Q: What chemical problem does this site pose?

A: The target, 6-phospho-beta-glucosidase from Limosilactobacillus, offers a mostly helical surface where aromatic and aliphatic side chains lie among charged ones. A binder has to cover the greasy parts without stranding polar groups away from water. All structures and outcomes here are computed, and none is an experimental measurement.

Q: The target sequence is MTDETNSLPRSMDWWQKKFIDIATGCSDALLKDAKKFPTYGEATQYIRKVNGMAKGIVDNSYSSAGMKFNDIVCDLTLHRLYEEWRKLPIVRGESDGD

The starting minibinder, our first template, is MKSPEELAKKILEDMIDILSFAEKMRKNGFSSRFTETQIDKFYSALAEMYEKLSKDGDFDEESRKEFAKKAKIVKKAMEKRKKR

What do the binder mutations L7E and F30I do?

A: Computed binding goes up, and both enter the template. In the binder's first helix, E7 keeps leucine's contact with target L8 but loses target M12. In the following loop, I30 touches target M53 and I57, as phenylalanine does. Binder I18 also gains target W15 and F19. Neither mutation can be credited alone.

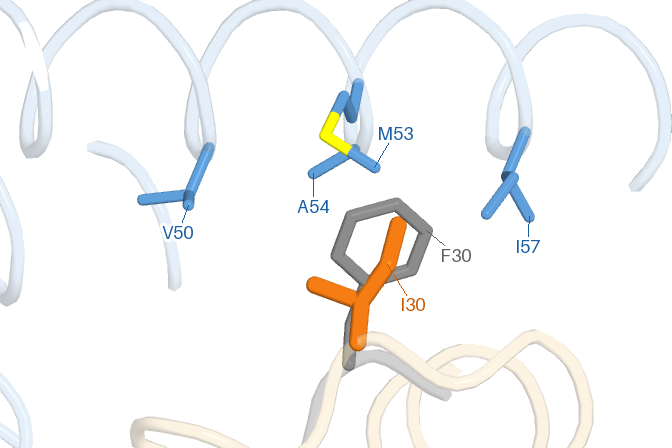
F30I beside target M53 and I57, with the old side chain gray, the new one orange and target residues blue. These views use one predicted model apiece and draw its polar contacts as dashes; some don't hold up in repeat predictions, and the text doesn't count them.

Q: What about M15A, in the first helix?

A: It is predicted to weaken binding, so M15 stays. Alanine still touches target W15, but binder I18 loses that contact. Methionine's longer, flexible side chain probably fills the space against the tryptophan better.

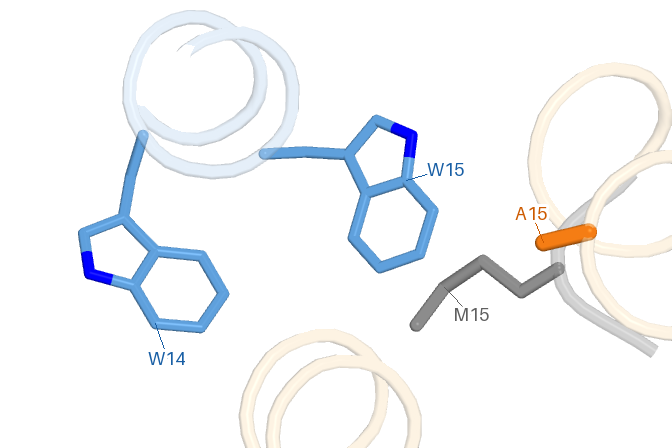
M15A with target W14 and W15.

Q: And M1L?

A: Computed binding is about the same, and the template stands. Neither residue at this end of the binder makes lasting contact with the target.

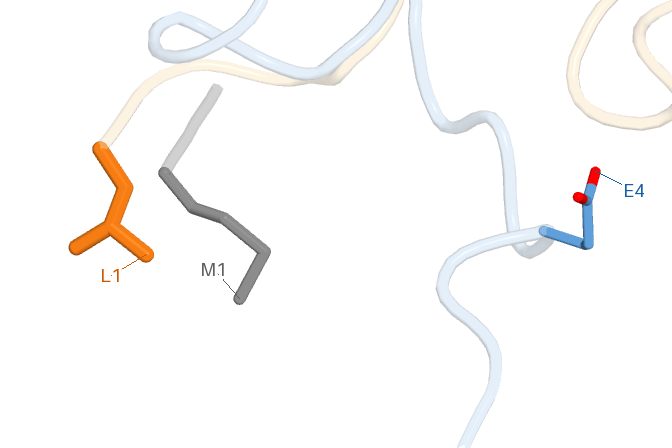
M1L with target E4.

Q: What happens with F21T and N28A?

A: The pair is predicted to be neutral and is not kept. In the first helix, F21 spans target V58, S63, G66, M67 and N70, whereas threonine reaches only G66. Binder position 28 touches target I57 either way. The contacts don't explain why losing the ring costs so little.

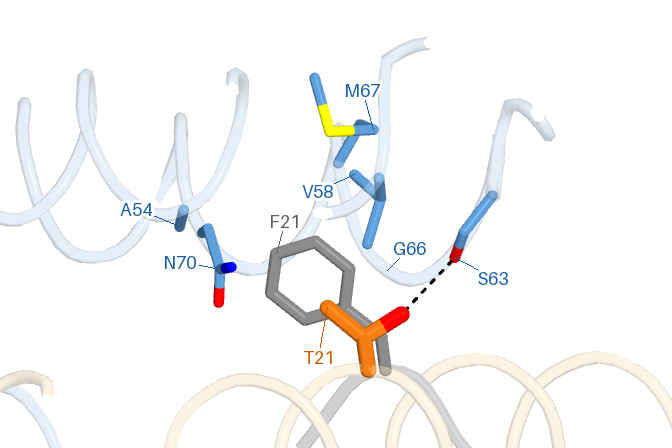
F21T with target V58, S63, G66, M67 and N70.

Q: How do Q38R and F42S fare in the second helix?

A: This variant is expected to be a much weaker binder and is discarded. In the template, Q38 lies against target G25 and C26, and F42 against target I22 and F69. The variant has no reliably predicted placement. Adding a charge and removing a ring could each spoil this nonpolar patch, but the step cannot separate them.

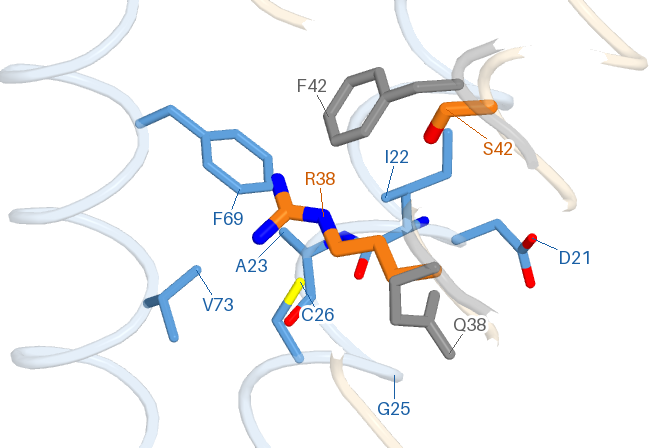
Q38R and F42S, laid onto the earlier design's pose, near target I22, G25, C26 and F69.

Q: What about I11W with S32F?

A: Computed binding goes down sharply, and neither is kept. In the first helix, I11 nestles against target M12 and W15, while the binder's loop residue S32 only grazes target A29, L30, D33 and Y46. The variant's position on the target is uncertain. Either large ring might crowd the interface.

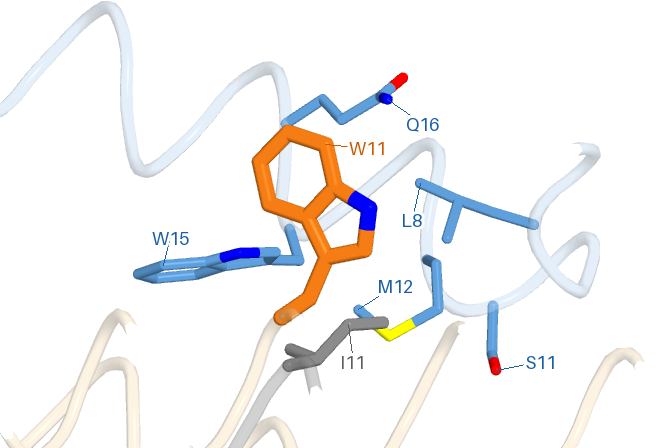
I11W with target M12 and W15.

Q: And Q38T?

A: It is computed to be favorable and joins the template. Position 38 trades target G25 and C26 for F69, and the binder settles somewhat differently, with its F21 reaching target A54. Threonine is short and carries a methyl group, which may suit the aromatic neighbor better than a long amide.

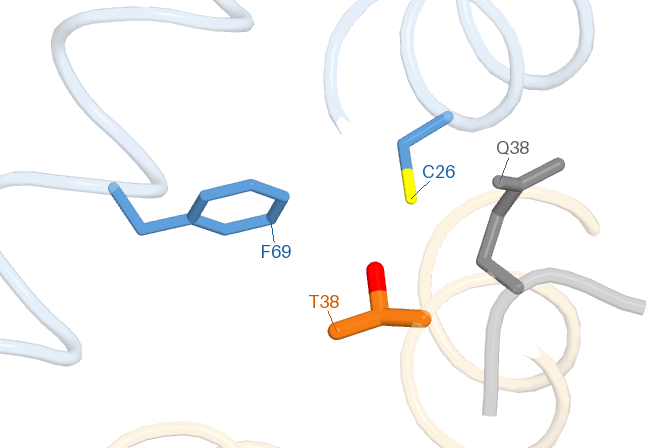
Q38T with target C26 and F69, the old binder laid onto the new pose.

Q: What does I18Y do in the first helix?

A: It is computed to be unfavorable, so I18 remains. Tyrosine keeps isoleucine's contacts with target A65, G66 and F69 and adds W15 and F19. However, binder D17 loses its hydrogen bond to the target A65 backbone, and binder F21 loses target M67. The ring may touch more at the price of displacing its neighbors.

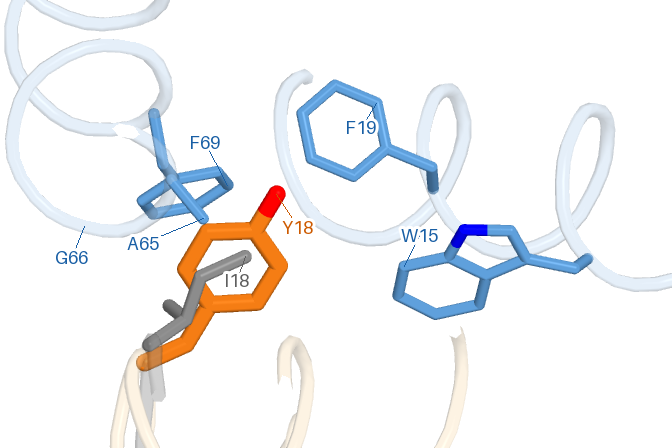
I18Y with target W15, F19, A65, G66 and F69.

Q: How about D17E and E48N?

A: Computed binding hardly moves, and the template stays. E17 retains aspartate's hydrogen bonds to target S63 and the A65 backbone, adding the S64 backbone. In the second helix, N48 still touches target W14 but lacks glutamate's hydrogen bond to it and salt bridge with target K18. Gain and loss may cancel, or these polar links may matter little.

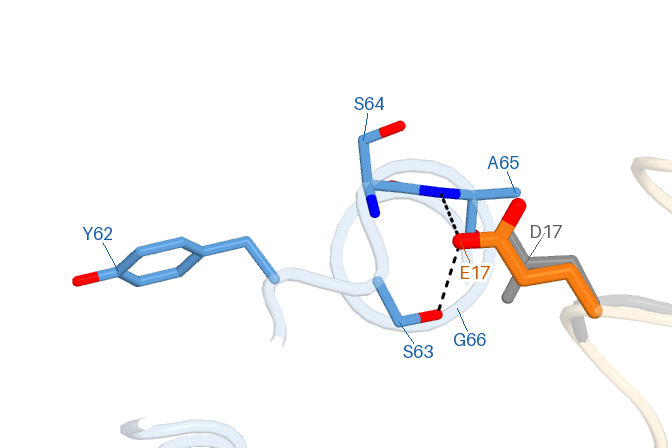
D17E with target S63, S64 and A65.

Q: What comes of I30N and R33L?

A: They are predicted to weaken binding greatly and are dropped. Binder N30 keeps target M53 but loses I57. Early in the second helix, R33 forms a salt bridge with target D33, despite nearby target K32 and K36. Leucine instead turns to target C26, V50 and V73, while binder F34 loses target C26 and L30. A polar group beside M53, the lost bridge or the rearrangement could be responsible.

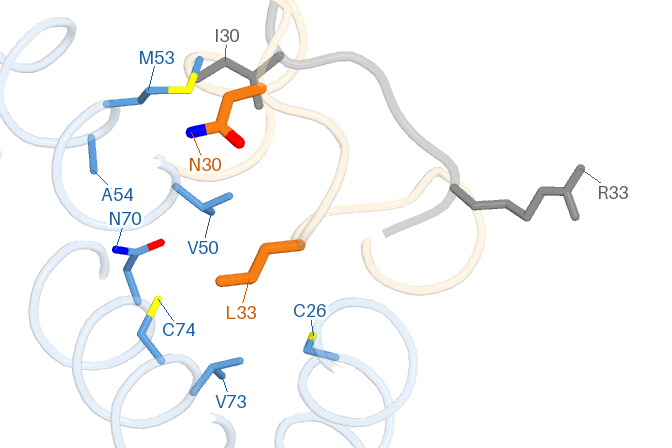
R33L and I30N with target C26, V50, M53 and V73, the old binder laid onto the new pose.

Q: And F21N?

A: Predicted binding is essentially unchanged, and F21 stays. Asparagine keeps target S63 and G66 but gives up A54, I57 and M67. As with threonine, the ring's broad contact appears dispensable.

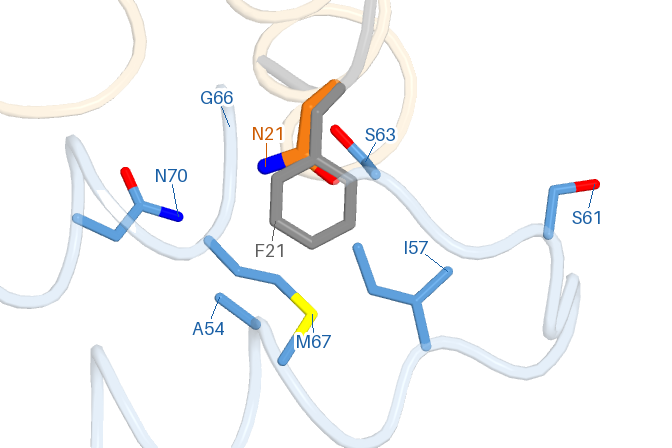
F21N with target A54, I57, S63, G66 and M67.

Q: What do D14T and M49F do?

A: The variant is expected to be a stronger binder and becomes the template. In the first helix, position 14 moves from target A65 to W15. In the second, F49 keeps methionine's contact with target W14 and adds S11, while binder K52 gains a hydrogen bond to the target P9 backbone. An uncharged residue and an aromatic ring plausibly suit these tryptophans, though their separate contributions are unknown.

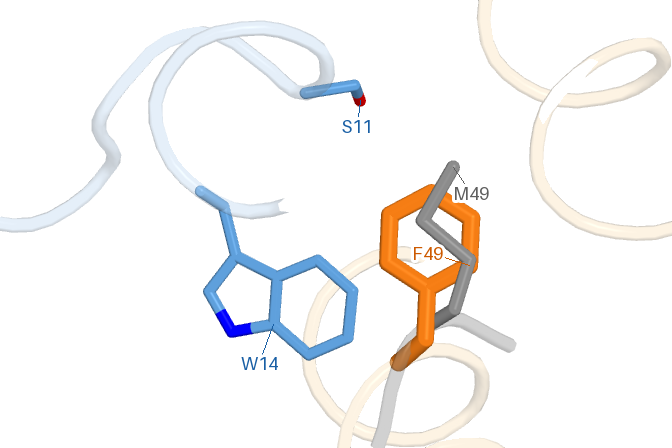
M49F with target S11 and W14.

Q: What about F42L?

A: It is computed to be neutral and is not adopted. Of phenylalanine's partners, target W15, I22 and F69, leucine retains only I22. A smaller hydrophobic side chain seems sufficient here.

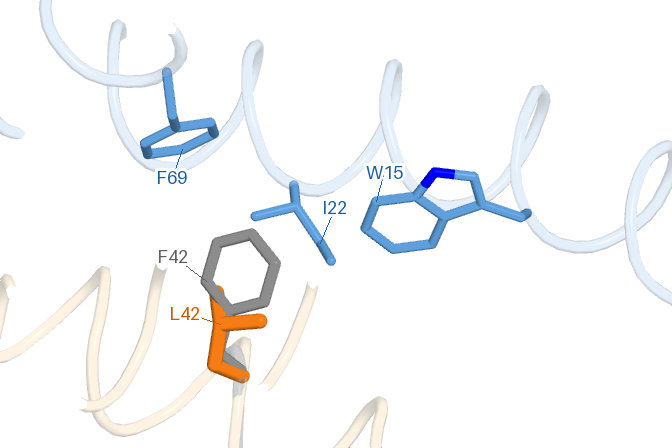
F42L with target W15, I22 and F69.

Q: How do E7D and K55L fare?

A: Computed binding holds about level, so the template stands. E7 by now forms a salt bridge with target R10 and a hydrogen bond to the target M12 backbone, while the shorter aspartate merely touches M12. Binder K55 skims target L8, and leucine has no consistent partner. These peripheral contacts may count for little because water competes for charged groups.

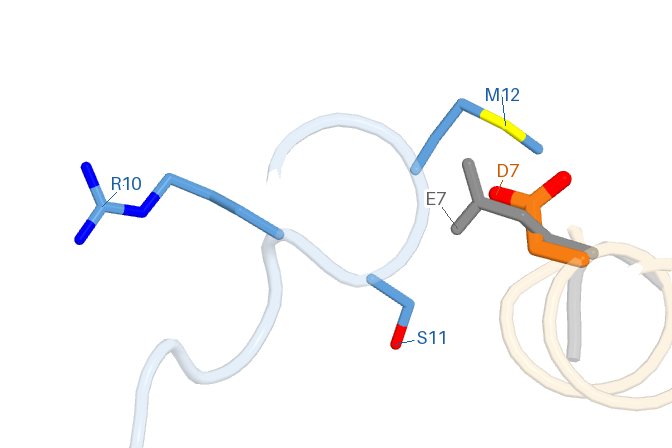
E7D with target R10, S11 and M12.

Q: And D17N with K52R?

A: There is little predicted change, and neither is kept. N17 loses the hydrogen bond to the target A65 backbone, while R52, in the second helix, preserves lysine's bond to the target P9 backbone and its contact with W14. This suggests that losing the A65 bond is not enough to explain the I18Y result.

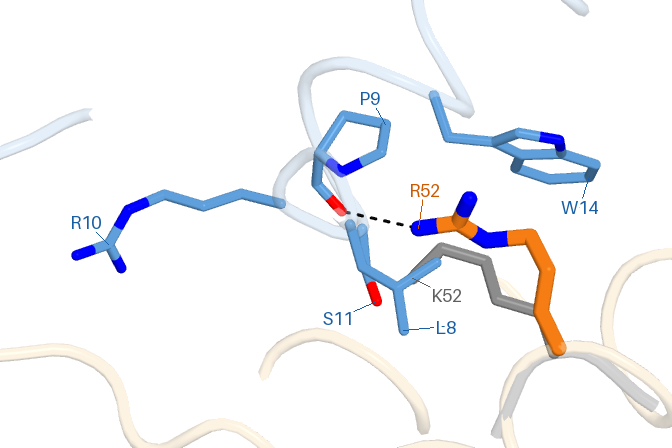
K52R with target P9 and W14.

Q: What does F42Y do?

A: Computed binding stays much the same, and F42 remains. Tyrosine meets the same target residues, W15, I22 and F69, so its hydroxyl seems tolerated without adding anything.

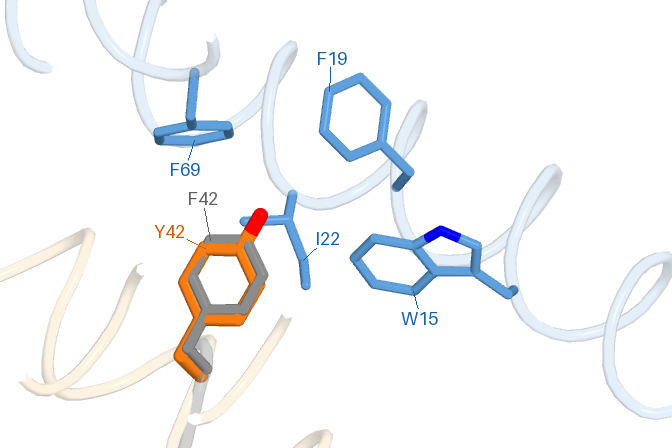
F42Y with target W15, I22 and F69.

Q: What about F21V and F34Y?

A: Together they are predicted to be neutral and are not kept. Valine shrinks the reach of position 21 to target V58 and G66. In the second helix, Y34 keeps phenylalanine's contacts with target C26, L30 and V73 and forms a hydrogen bond to target N70. That bond may only repay the cost of taking the hydroxyl out of water.

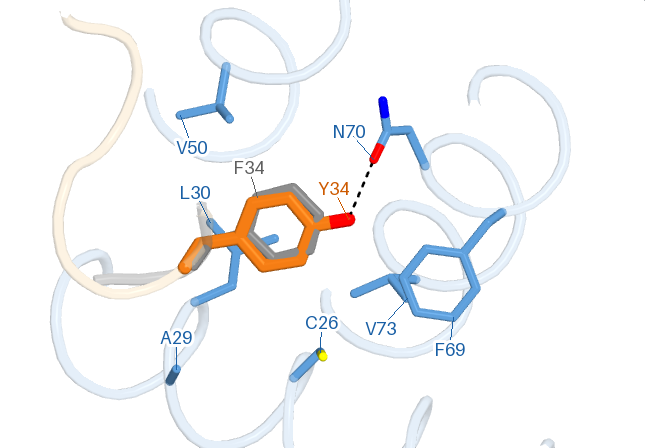
F34Y with target C26, L30, N70 and V73.

Q: Which design is best overall?

A: The template carrying L7E, D14T, F30I, Q38T and M49F, which is expected to be a much stronger binder than the start and has a confidently modelled interface.

Its sequence is MKSPEEEAKKILETMIDILSFAEKMRKNGISSRFTETTIDKFYSALAEFYEKLSKDGDFDEESRKEFAKKAKIVKKAMEKRKKR

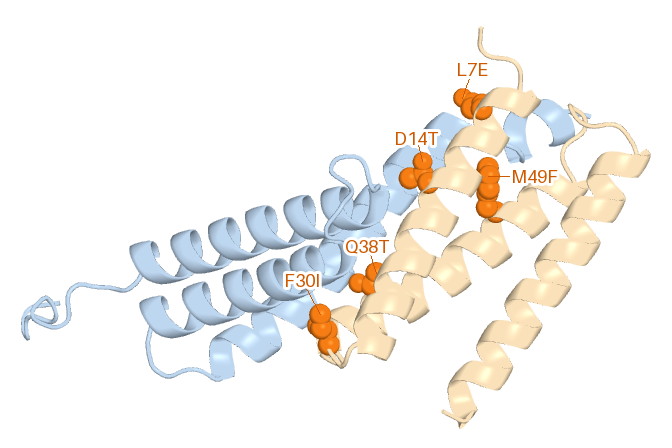
The final complex, with the target pale blue, the binder pale orange and side chains that differ from the start as orange spheres.

Q: What does this target want from a binder?

A: The predictions favor snug, largely nonpolar coverage. Around target W14 and W15, that means binder I11, M15 and, as a pair, T14 and F49. Near target F69, they favor compact residues at binder positions 18 and 38 and a sizable hydrophobic one at 42, where phenylalanine, leucine and tyrosine all serve. Binder I30 covers target M53 and I57, an aromatic residue at 34 covers target C26, L30 and V73, and R33 pairs with target D33.

Binder position 21 tolerates smaller residues despite its broad contacts, and the tested changes to polar links at 17 and 48 make little predicted difference. The predictions argue against shrinking M15 to alanine or enlarging I18 to tyrosine, and strongly against the pairs Q38R with F42S, I11W with S32F, and I30N with R33L.